A binder for this site on PilT, the twitching motility protein from Bacteroidota, faced a mixed chemical problem. The surface was mostly helical, with acidic side chains set among leucines and aromatic rings, so covering the greasy parts meant also accommodating carboxylates that are costly to remove from water. All structures and outcomes described here were computed, and nothing was measured at the bench.

Target sequence: MSHAFVDTNILIDLIADRKPFSRFAVELFEKAETNTVKLYTSSHSFATTHYLMKKYTGEKELRALLSDLLYFITIIPVDLNVIQKSLRSSYKDFEDAIQIMAAQSVSKISYLITRNIKDFRDCPIEVVAPDEFCSRVK

Starting nanobody (VHH) sequence: EVQLVESGGGLVQPGGSLRLSCAASGFTISDYFMSWVRQAPGKGLEWIGRILKDGTIDYNPSLKSLVTISRDNSKNTLYLQMNSLRAEDTATYYCARVIMRLFPFGYWGQGTTVTVSS

Predicted complex (target, then binder):
Amino acid sequence: MSHAFVDTNILIDLIADRKPFSRFAVELFEKAETNTVKLYTSSHSFATTHYLMKKYTGEKELRALLSDLLYFITIIPVDLNVIQKSLRSSYKDFEDAIQIMAAQSVSKISYLITRNIKDFRDCPIEVVAPDEFCSRVK
Amino acid sequence: EVQLVESGGGLVQPGGSLRLSCAASGFTISDYFMSWVRQAPGKGLEWIGRILKDGTIDYNPSLKSLVTISRDNSKNTLYLQMNSLRAEDTATYYCARVIMRLFPFGYWGQGTTVTVSS
Repeated sequence: MSHAFVDTNILIDLIADRKPFSRFAVELFEKAETNTVKLYTSSHSFATTHYLMKKYTGEKELRALLSDLLYFITIIPVDLNVIQKSLRSSYKDFEDAIQIMAAQSVSKISYLITRNIKDFRDCPIEVVAPDEFCSRVK
Repeated sequence: EVQLVESGGGLVQPGGSLRLSCAASGFTISDYFMSWVRQAPGKGLEWIGRILKDGTIDYNPSLKSLVTISRDNSKNTLYLQMNSLRAEDTATYYCARVIMRLFPFGYWGQGTTVTVSS
């Protein structure tokens, strides 16, 4: 079973129904539902998703949607070690650094799933688009 | 091809009961979250509840006392039992394979209509 970290933008694609990308996010989460893959994101990524979506969705509905996500995705706590590694990194975008360091903190994670491949170009974990990842995993 | 076909709707008197069925094909229902959703005339979608892969059932709290969701894995069929029906329960009832509550994603049946009237 493949273990993969999911970028914040994939969560937003799913929740906000951002076409044409939302269908690939749906397919990815369907594979998690059938236990074909195990999905992860960071506690920071989850909080950022709420922050970005709160002006588009009522608070009660948004929390219900985010609660539903927890059936499909495991939250990696962003702790002191992750933050220290992120601060020492050379990645330009600090939130991306947090995601990379959180993903590295779980040894089973072999993939980082994002549409923004170039933003993660120096990541030691294999970076893959959601549609390509789903085509590789049966 | 994934298909969901609801049946069992019709005209029922207030206080009556109905059991709706949803026959699934193209997938195994126990591998997915399965939901019931309804839409009263001129109203938005109202989530009724869902059954999880392990058989756990989450209900809309406002409907919990009125409905029972079950499934028969050997028949690949989802059920909605409704009791003590009232006029406000008049709606089209949909079976859905959806990741989240009331998201537009996933597979939906065509619906079956329940009319509660004297």

Residues were numbered sequentially along each chain, not by an antibody scheme. In the starting model, the binder's CDR1 lay against target E33, T34, Y71 and F72, and CDR2 met target E33, D68 and Y71. CDR3 spanned the hydrophobic surface around target L14, F29 and L69 and formed salt bridges with target E30 and D68. Each round edited the parent, meaning the best design up to that point.

Round 1 combined F33P in CDR1 with F103L in CDR3 and ranked worse than the starting design. Binder F33 had rested against target Y71 and F72 and made a backbone hydrogen bond to target E33, whereas F103 only grazed target L14 and I15. The variant could not be placed reliably. Proline lacks both an aromatic ring and a backbone NH, a plausible cost, though the two edits were not separated.

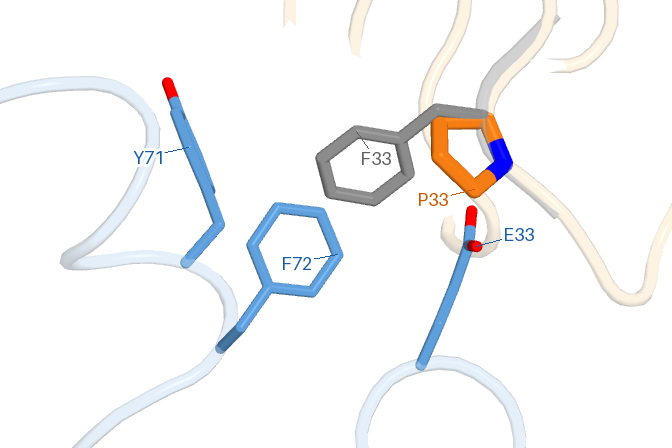
F33P laid onto the parent's pose near target E33, Y71 and F72, with the old side chain gray, the new one orange and target residues blue. In every panel, a dashed line is a polar contact in that particular model; the description keeps to bonds found in a majority of the models.

Round 2 made F103Q alone, and computed binding went up. The phenylalanine had brushed target L14 and I15, and the glutamine kept only a light touch on L14. Elsewhere, binder K53 stopped packing against target E33. These contacts did not explain the gain, although a polar amide may suit this rim position better than a poorly buried ring. The F103Q design became the parent.

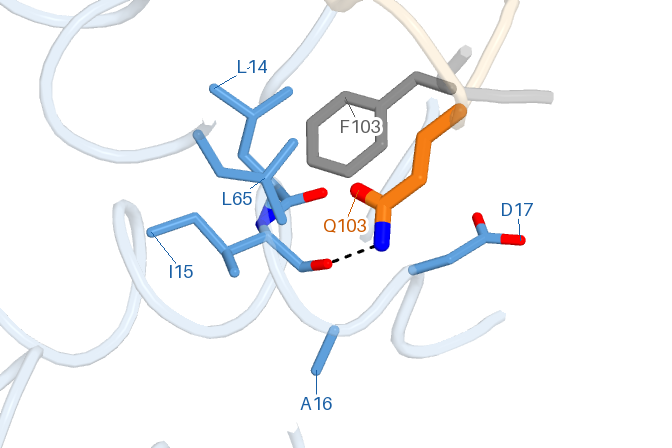
F103Q beside target L14, I15, A16, D17 and L65.

With F33L and R101L in round 3, predicted binding was far weaker. In the parent, the F33 ring met target Y71 and F72, and R101 in CDR3 formed a salt bridge with target D68. Leucine could supply neither the flat ring nor the positive charge. No dependable pose emerged, and either loss could have been responsible.

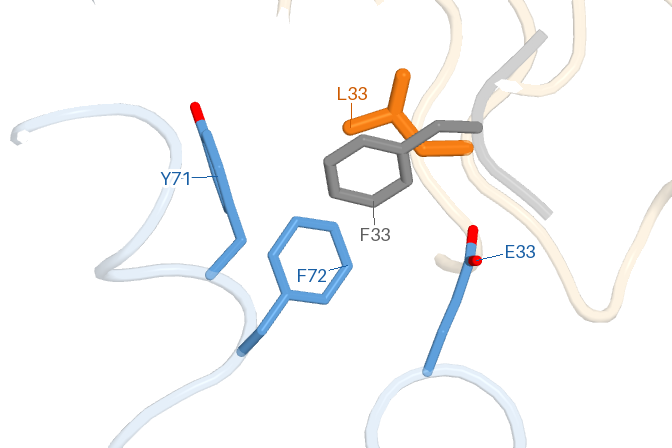
F33L with target E33, Y71 and F72.

Round 4 paired R50F in CDR2 with I99E in CDR3, and the variant ranked far worse. Binder R50 had been salt-bridged to target D68, while I99 sat against target F29, E30 and F72. The new arrangement was uncertain, but the pair removed a counter-charge for one target acid and put a carboxylate where it would face aromatic rings and another acid. Both changes may have hurt.

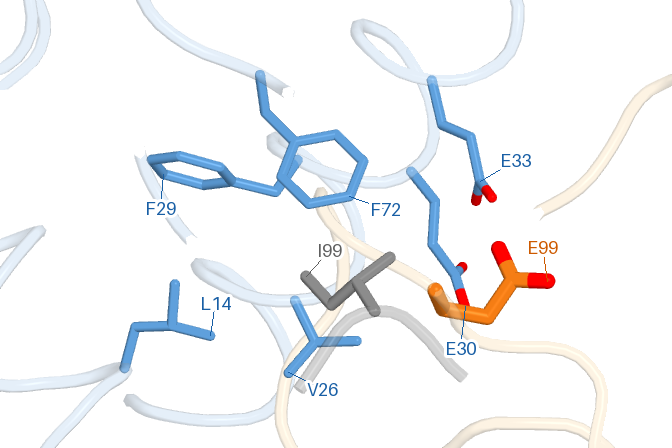
I99E laid onto the parent's pose among target L14, V26, F29, E30, E33 and F72.

The CDR3 edits of round 5, M100G and Q103F, were computed to be unfavorable. Binder M100 had reached into the patch formed by target L14, I15, L65 and L69, and Q103 lay at its edge by L14. The variant had no well-defined pose. Glycine removed a side chain and probably loosened the loop, but Q103F also undid the gain of round 2, so the decline could not be assigned to M100G.

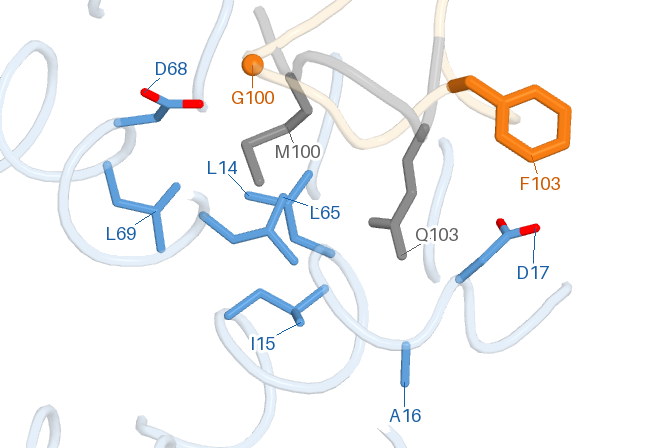
M100G and Q103F near target L14, I15, D17, L65, D68 and L69.

Round 6 tried Q103Y, and computed binding went down. The glutamine had made only glancing contact with target L14, and the tyrosine's contacts could not be established. Since phenylalanine had also trailed glutamine, an aromatic ring seemed a poor match for this position even when it carried a polar hydroxyl.

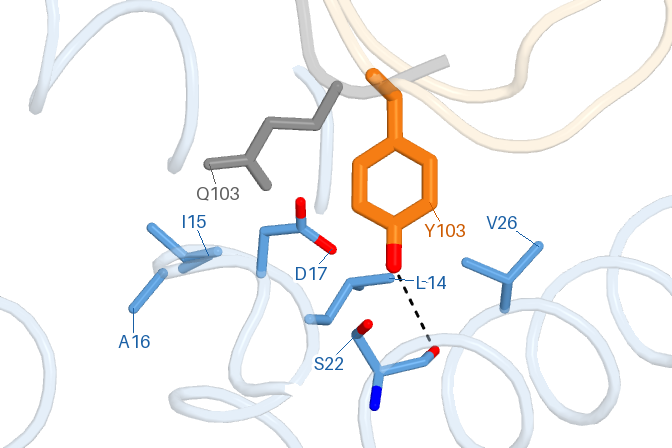
Q103Y with target L14, I15, A16, D17, S22 and V26.

In round 7, L102N and G106N left predicted binding about the same. Binder L102 had no persistent partner, whereas N102 hydrogen-bonded to the backbone of target I15 and leaned on target L65. N106 skimmed target V26 as well as E30, which the glycine had already brushed. Binder K53 and M100 gained packing against target E33 and D68 respectively, but binder F105 came away from target S22 and V26. The gains and losses may have cancelled, and neither edit was kept.

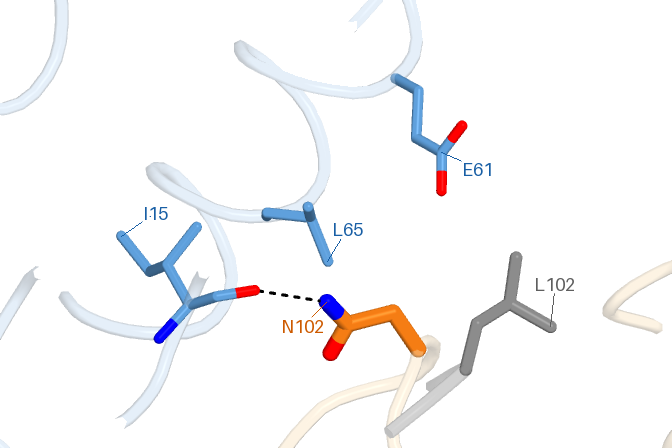
L102N next to target I15, E61 and L65.

Y32L, the single edit of round 8, ranked worse than the parent. This CDR1 tyrosine had lain against target E33 and T34, where a helix ends, and the leucine variant gave no trustworthy pose. A branched, purely aliphatic side chain probably suited those polar neighbours less well than a flat ring with a polar group.

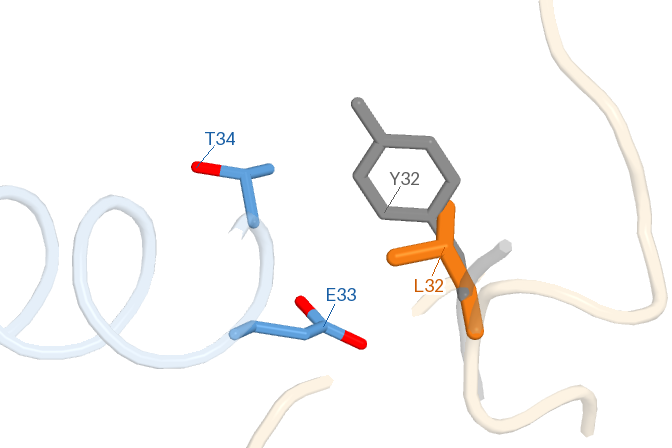
Y32L beside target E33 and T34.

Round 9 introduced F33W, and computed binding fell sharply. The parent's phenylalanine fitted against target Y71 and F72 while its backbone bonded to target E33, and with tryptophan the complex could not be modelled with confidence. Because this edit stood alone, it showed that aromatic character was not enough at binder position 33. The larger indole may have been unable to fit without displacing the backbone.

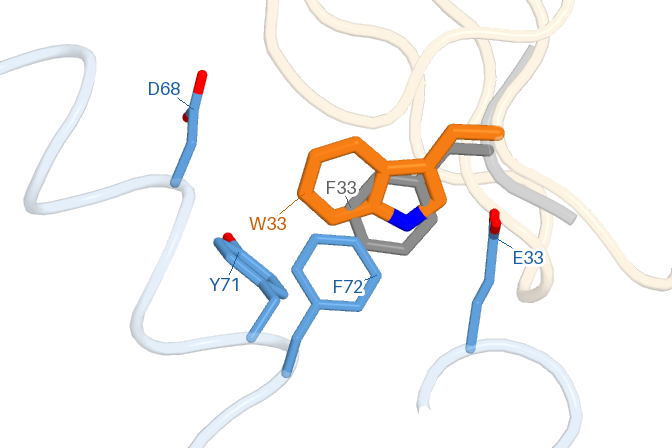
F33W among target E33, D68, Y71 and F72.

Round 10 brought M100I and R101H together, and predicted binding was weaker. Binder M100 had contacted target L14, I15, L65 and L69, next to the salt bridge from R101 to target D68. Isoleucine branches close to the backbone, and histidine is shorter than arginine and mostly uncharged at neutral pH. Either might have failed to reach the old partners, but no reliable pose was available to check.

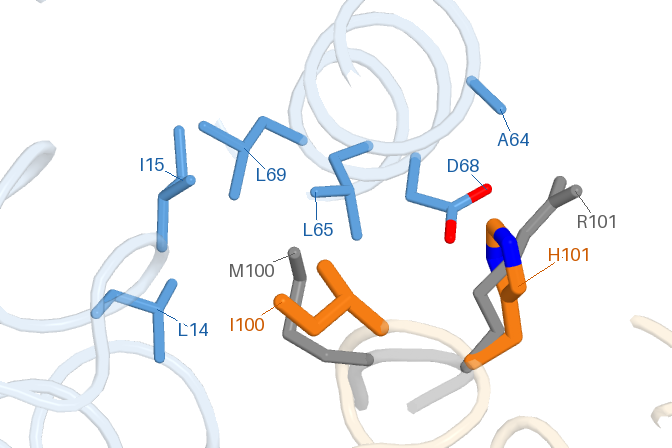
M100I and R101H with target L14, I15, A64, L65, D68 and L69.

F33H and F105L, in round 11, were together computed to be unfavorable. Binder F33 had faced target Y71 and F72, and F105 in CDR3 had covered target S22 and V26. Histidine offered a smaller, more polar ring and leucine less surface, so hydrophobic contact may have suffered in both places. The variant's placement remained unresolved, as did each edit's share.

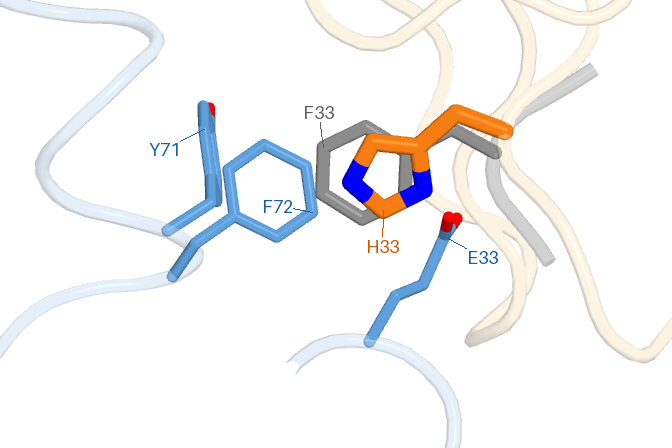
F33H near target E33, Y71 and F72.

Round 12 changed neighbouring CDR1 residues with Y32W and F33I, and it ranked far worse. The original pair had linked target E33 and T34 with target Y71 and F72, and the new pair yielded no credible pose. Added bulk at binder position 32 or loss of the ring at 33 could each have spoiled that fit.

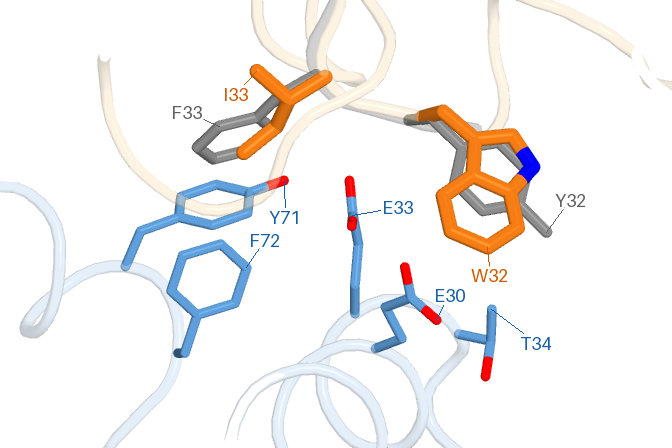
Y32W and F33I with target E30, E33, T34, Y71 and F72.

After R101I and Q103I in round 13, computed binding dropped steeply. Isoleucine could not replace the salt bridge from binder R101 to target D68, and at binder position 103 it put a greasy group where glutamine had just reached target L14. The new contacts were unknown. The loss of either polar side chain from CDR3 was a reasonable explanation.

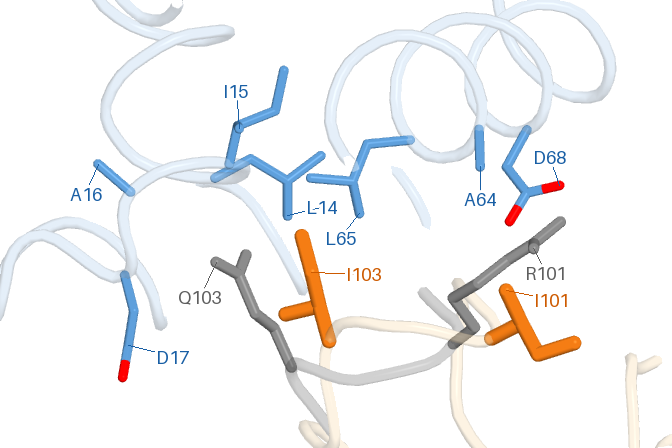
R101I and Q103I near target L14, I15, D17, A64, L65 and D68.

Round 14 made M100D, which ranked about level with the parent. The methionine's contacts with target L14, I15, L65 and L69 vanished, and the aspartate found no lasting partner. Binder Y32 also lost target T34, and binder F105 lost target S22 and V26. In exchange, binder F33 settled against target E33, and binder R50 gained packing and a hydrogen bond with target Y71. That shift may have compensated, and M100 appeared more replaceable than its contacts suggested. The parent kept methionine.

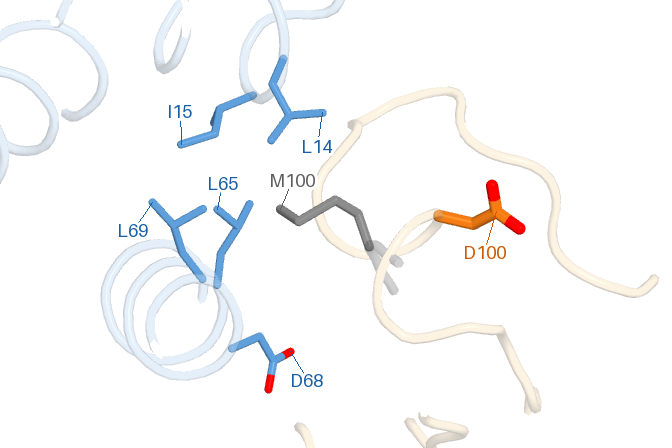
M100D with target L14, I15, L65, D68 and L69.

Round 15 joined L52I to R101E, and predicted binding became much weaker. Binder L52 in CDR2 had touched target Y71, and R101 had paired with target D68. Although the variant could not be positioned with any certainty, reversing the charge beside that aspartate would be expected to turn attraction into repulsion. A cost from the milder L52I could not be excluded.

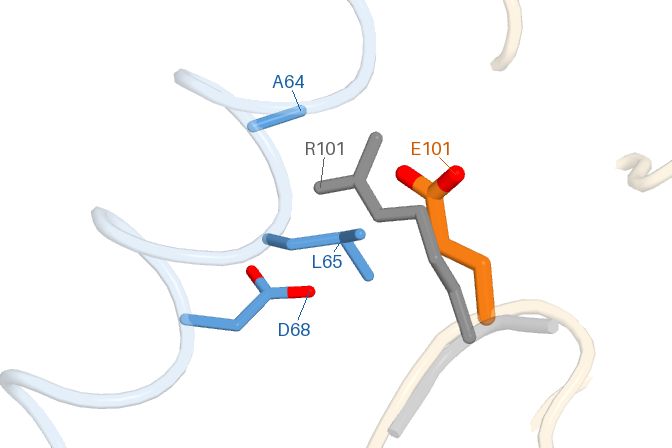
R101E beside target A64, L65 and D68.

Round 16 combined I29F and Y32H in CDR1, and the variant ranked far better. Where binder Y32 had rested on target E33 and T34, H32 lay against E33 and hydrogen-bonded to it. Binder position 29 made no steady target contact before or after, so any effect there was presumably indirect, perhaps through loop shape. Elsewhere, binder F33 and R101 gained packing against target E33 and D68 respectively, and binder D58 gained a hydrogen bond to target Y71. Neither edit could be credited alone, and both joined F103Q in the new parent.

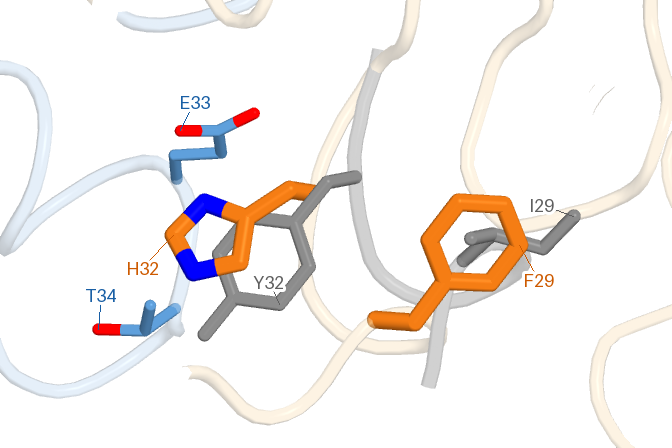
Y32H and I29F with target E33 and T34.

Q103M in round 17 was computed to be strongly unfavorable. Binder Q103 had lightly touched target L14 and V26 in this parent. The methionine pressed more closely on L14, while binder M100 lost its contact with target I15. The two methionines may have competed for the same patch, but so modest a change in contacts did not account for the size of the drop. Glutamine stayed.

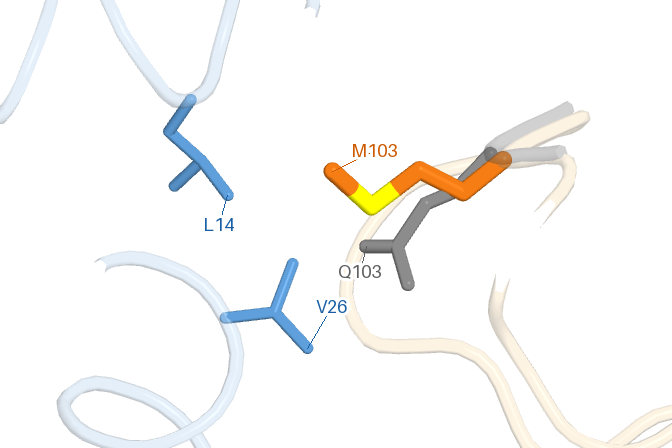
Q103M next to target L14 and V26.

Round 18 made H32Y and I57T, and predicted binding was stronger. The restored tyrosine gave up histidine's hydrogen bond to target E33 and again lay across target E33 and T34. Binder position 57 in CDR2 had no sustained target contact with either side chain, while binder R50 gained packing against target Y71. The contacts did not reveal which edit helped, but histidine was evidently not required for a high rank. Both edits were carried forward.

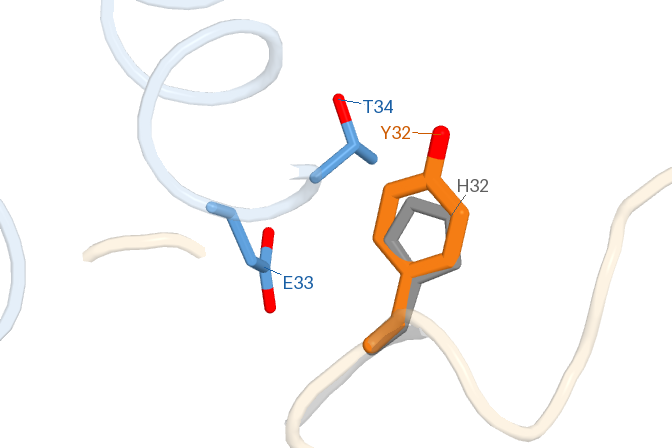
H32Y beside target E33 and T34.

The round 18 design was the best overall. It differed from the start by I29F, I57T and F103Q, ranked far better than the start, and had a confidently predicted interface.

Final sequence: EVQLVESGGGLVQPGGSLRLSCAASGFTFSDYFMSWVRQAPGKGLEWIGRILKDGTTDYNPSLKSLVTISRDNSKNTLYLQMNSLRAEDTATYYCARVIMRLQPFGYWGQGTTVTVSS

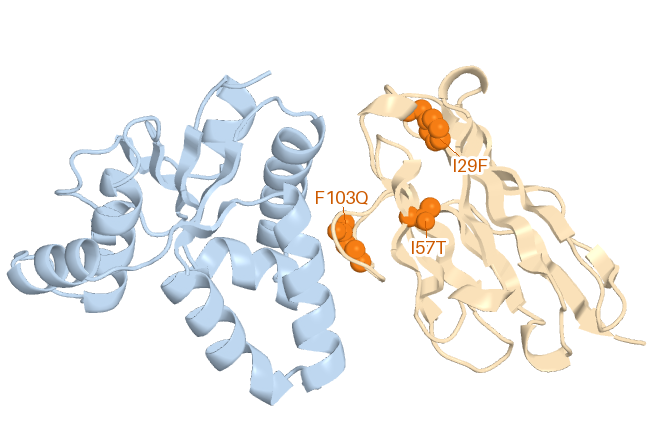
The whole final complex, with the target pale blue, the binder pale orange and the side chains changed by I29F, I57T and F103Q as orange spheres.

Taken together, the predictions favored a binder that met the target's acids with arginines and its aromatic patch with closely fitting hydrophobic groups. Binder R50 and R101 paired with target D68, and binder R97 with target E30. Binder F33, L52 and I99 between them covered target F29, Y71 and F72, while binder K53 and D58 hydrogen-bonded to the backbone of target E33 and to target Y71 respectively. Every variant that replaced binder F33 or R101 ranked lower, although only F33W isolated such a change, and the evidence for R50 and I99 came from one shared round.

Around that core, the predictions favored tyrosine or histidine at binder position 32, and glutamine over phenylalanine, tyrosine or methionine at 103. Binder M100 covered the target's leucine-rich patch, yet aspartate ranked about as well there. Binder F29 and T57 accompanied gains without steady target contact, and neither was tested alone. The changes to avoid, by these predictions, were resizing or removing the binder's F33 ring, giving up the positive charges facing target D68, placing an acid at binder position 99 or 101, and putting leucine at 32 or a large hydrophobic side chain at 103.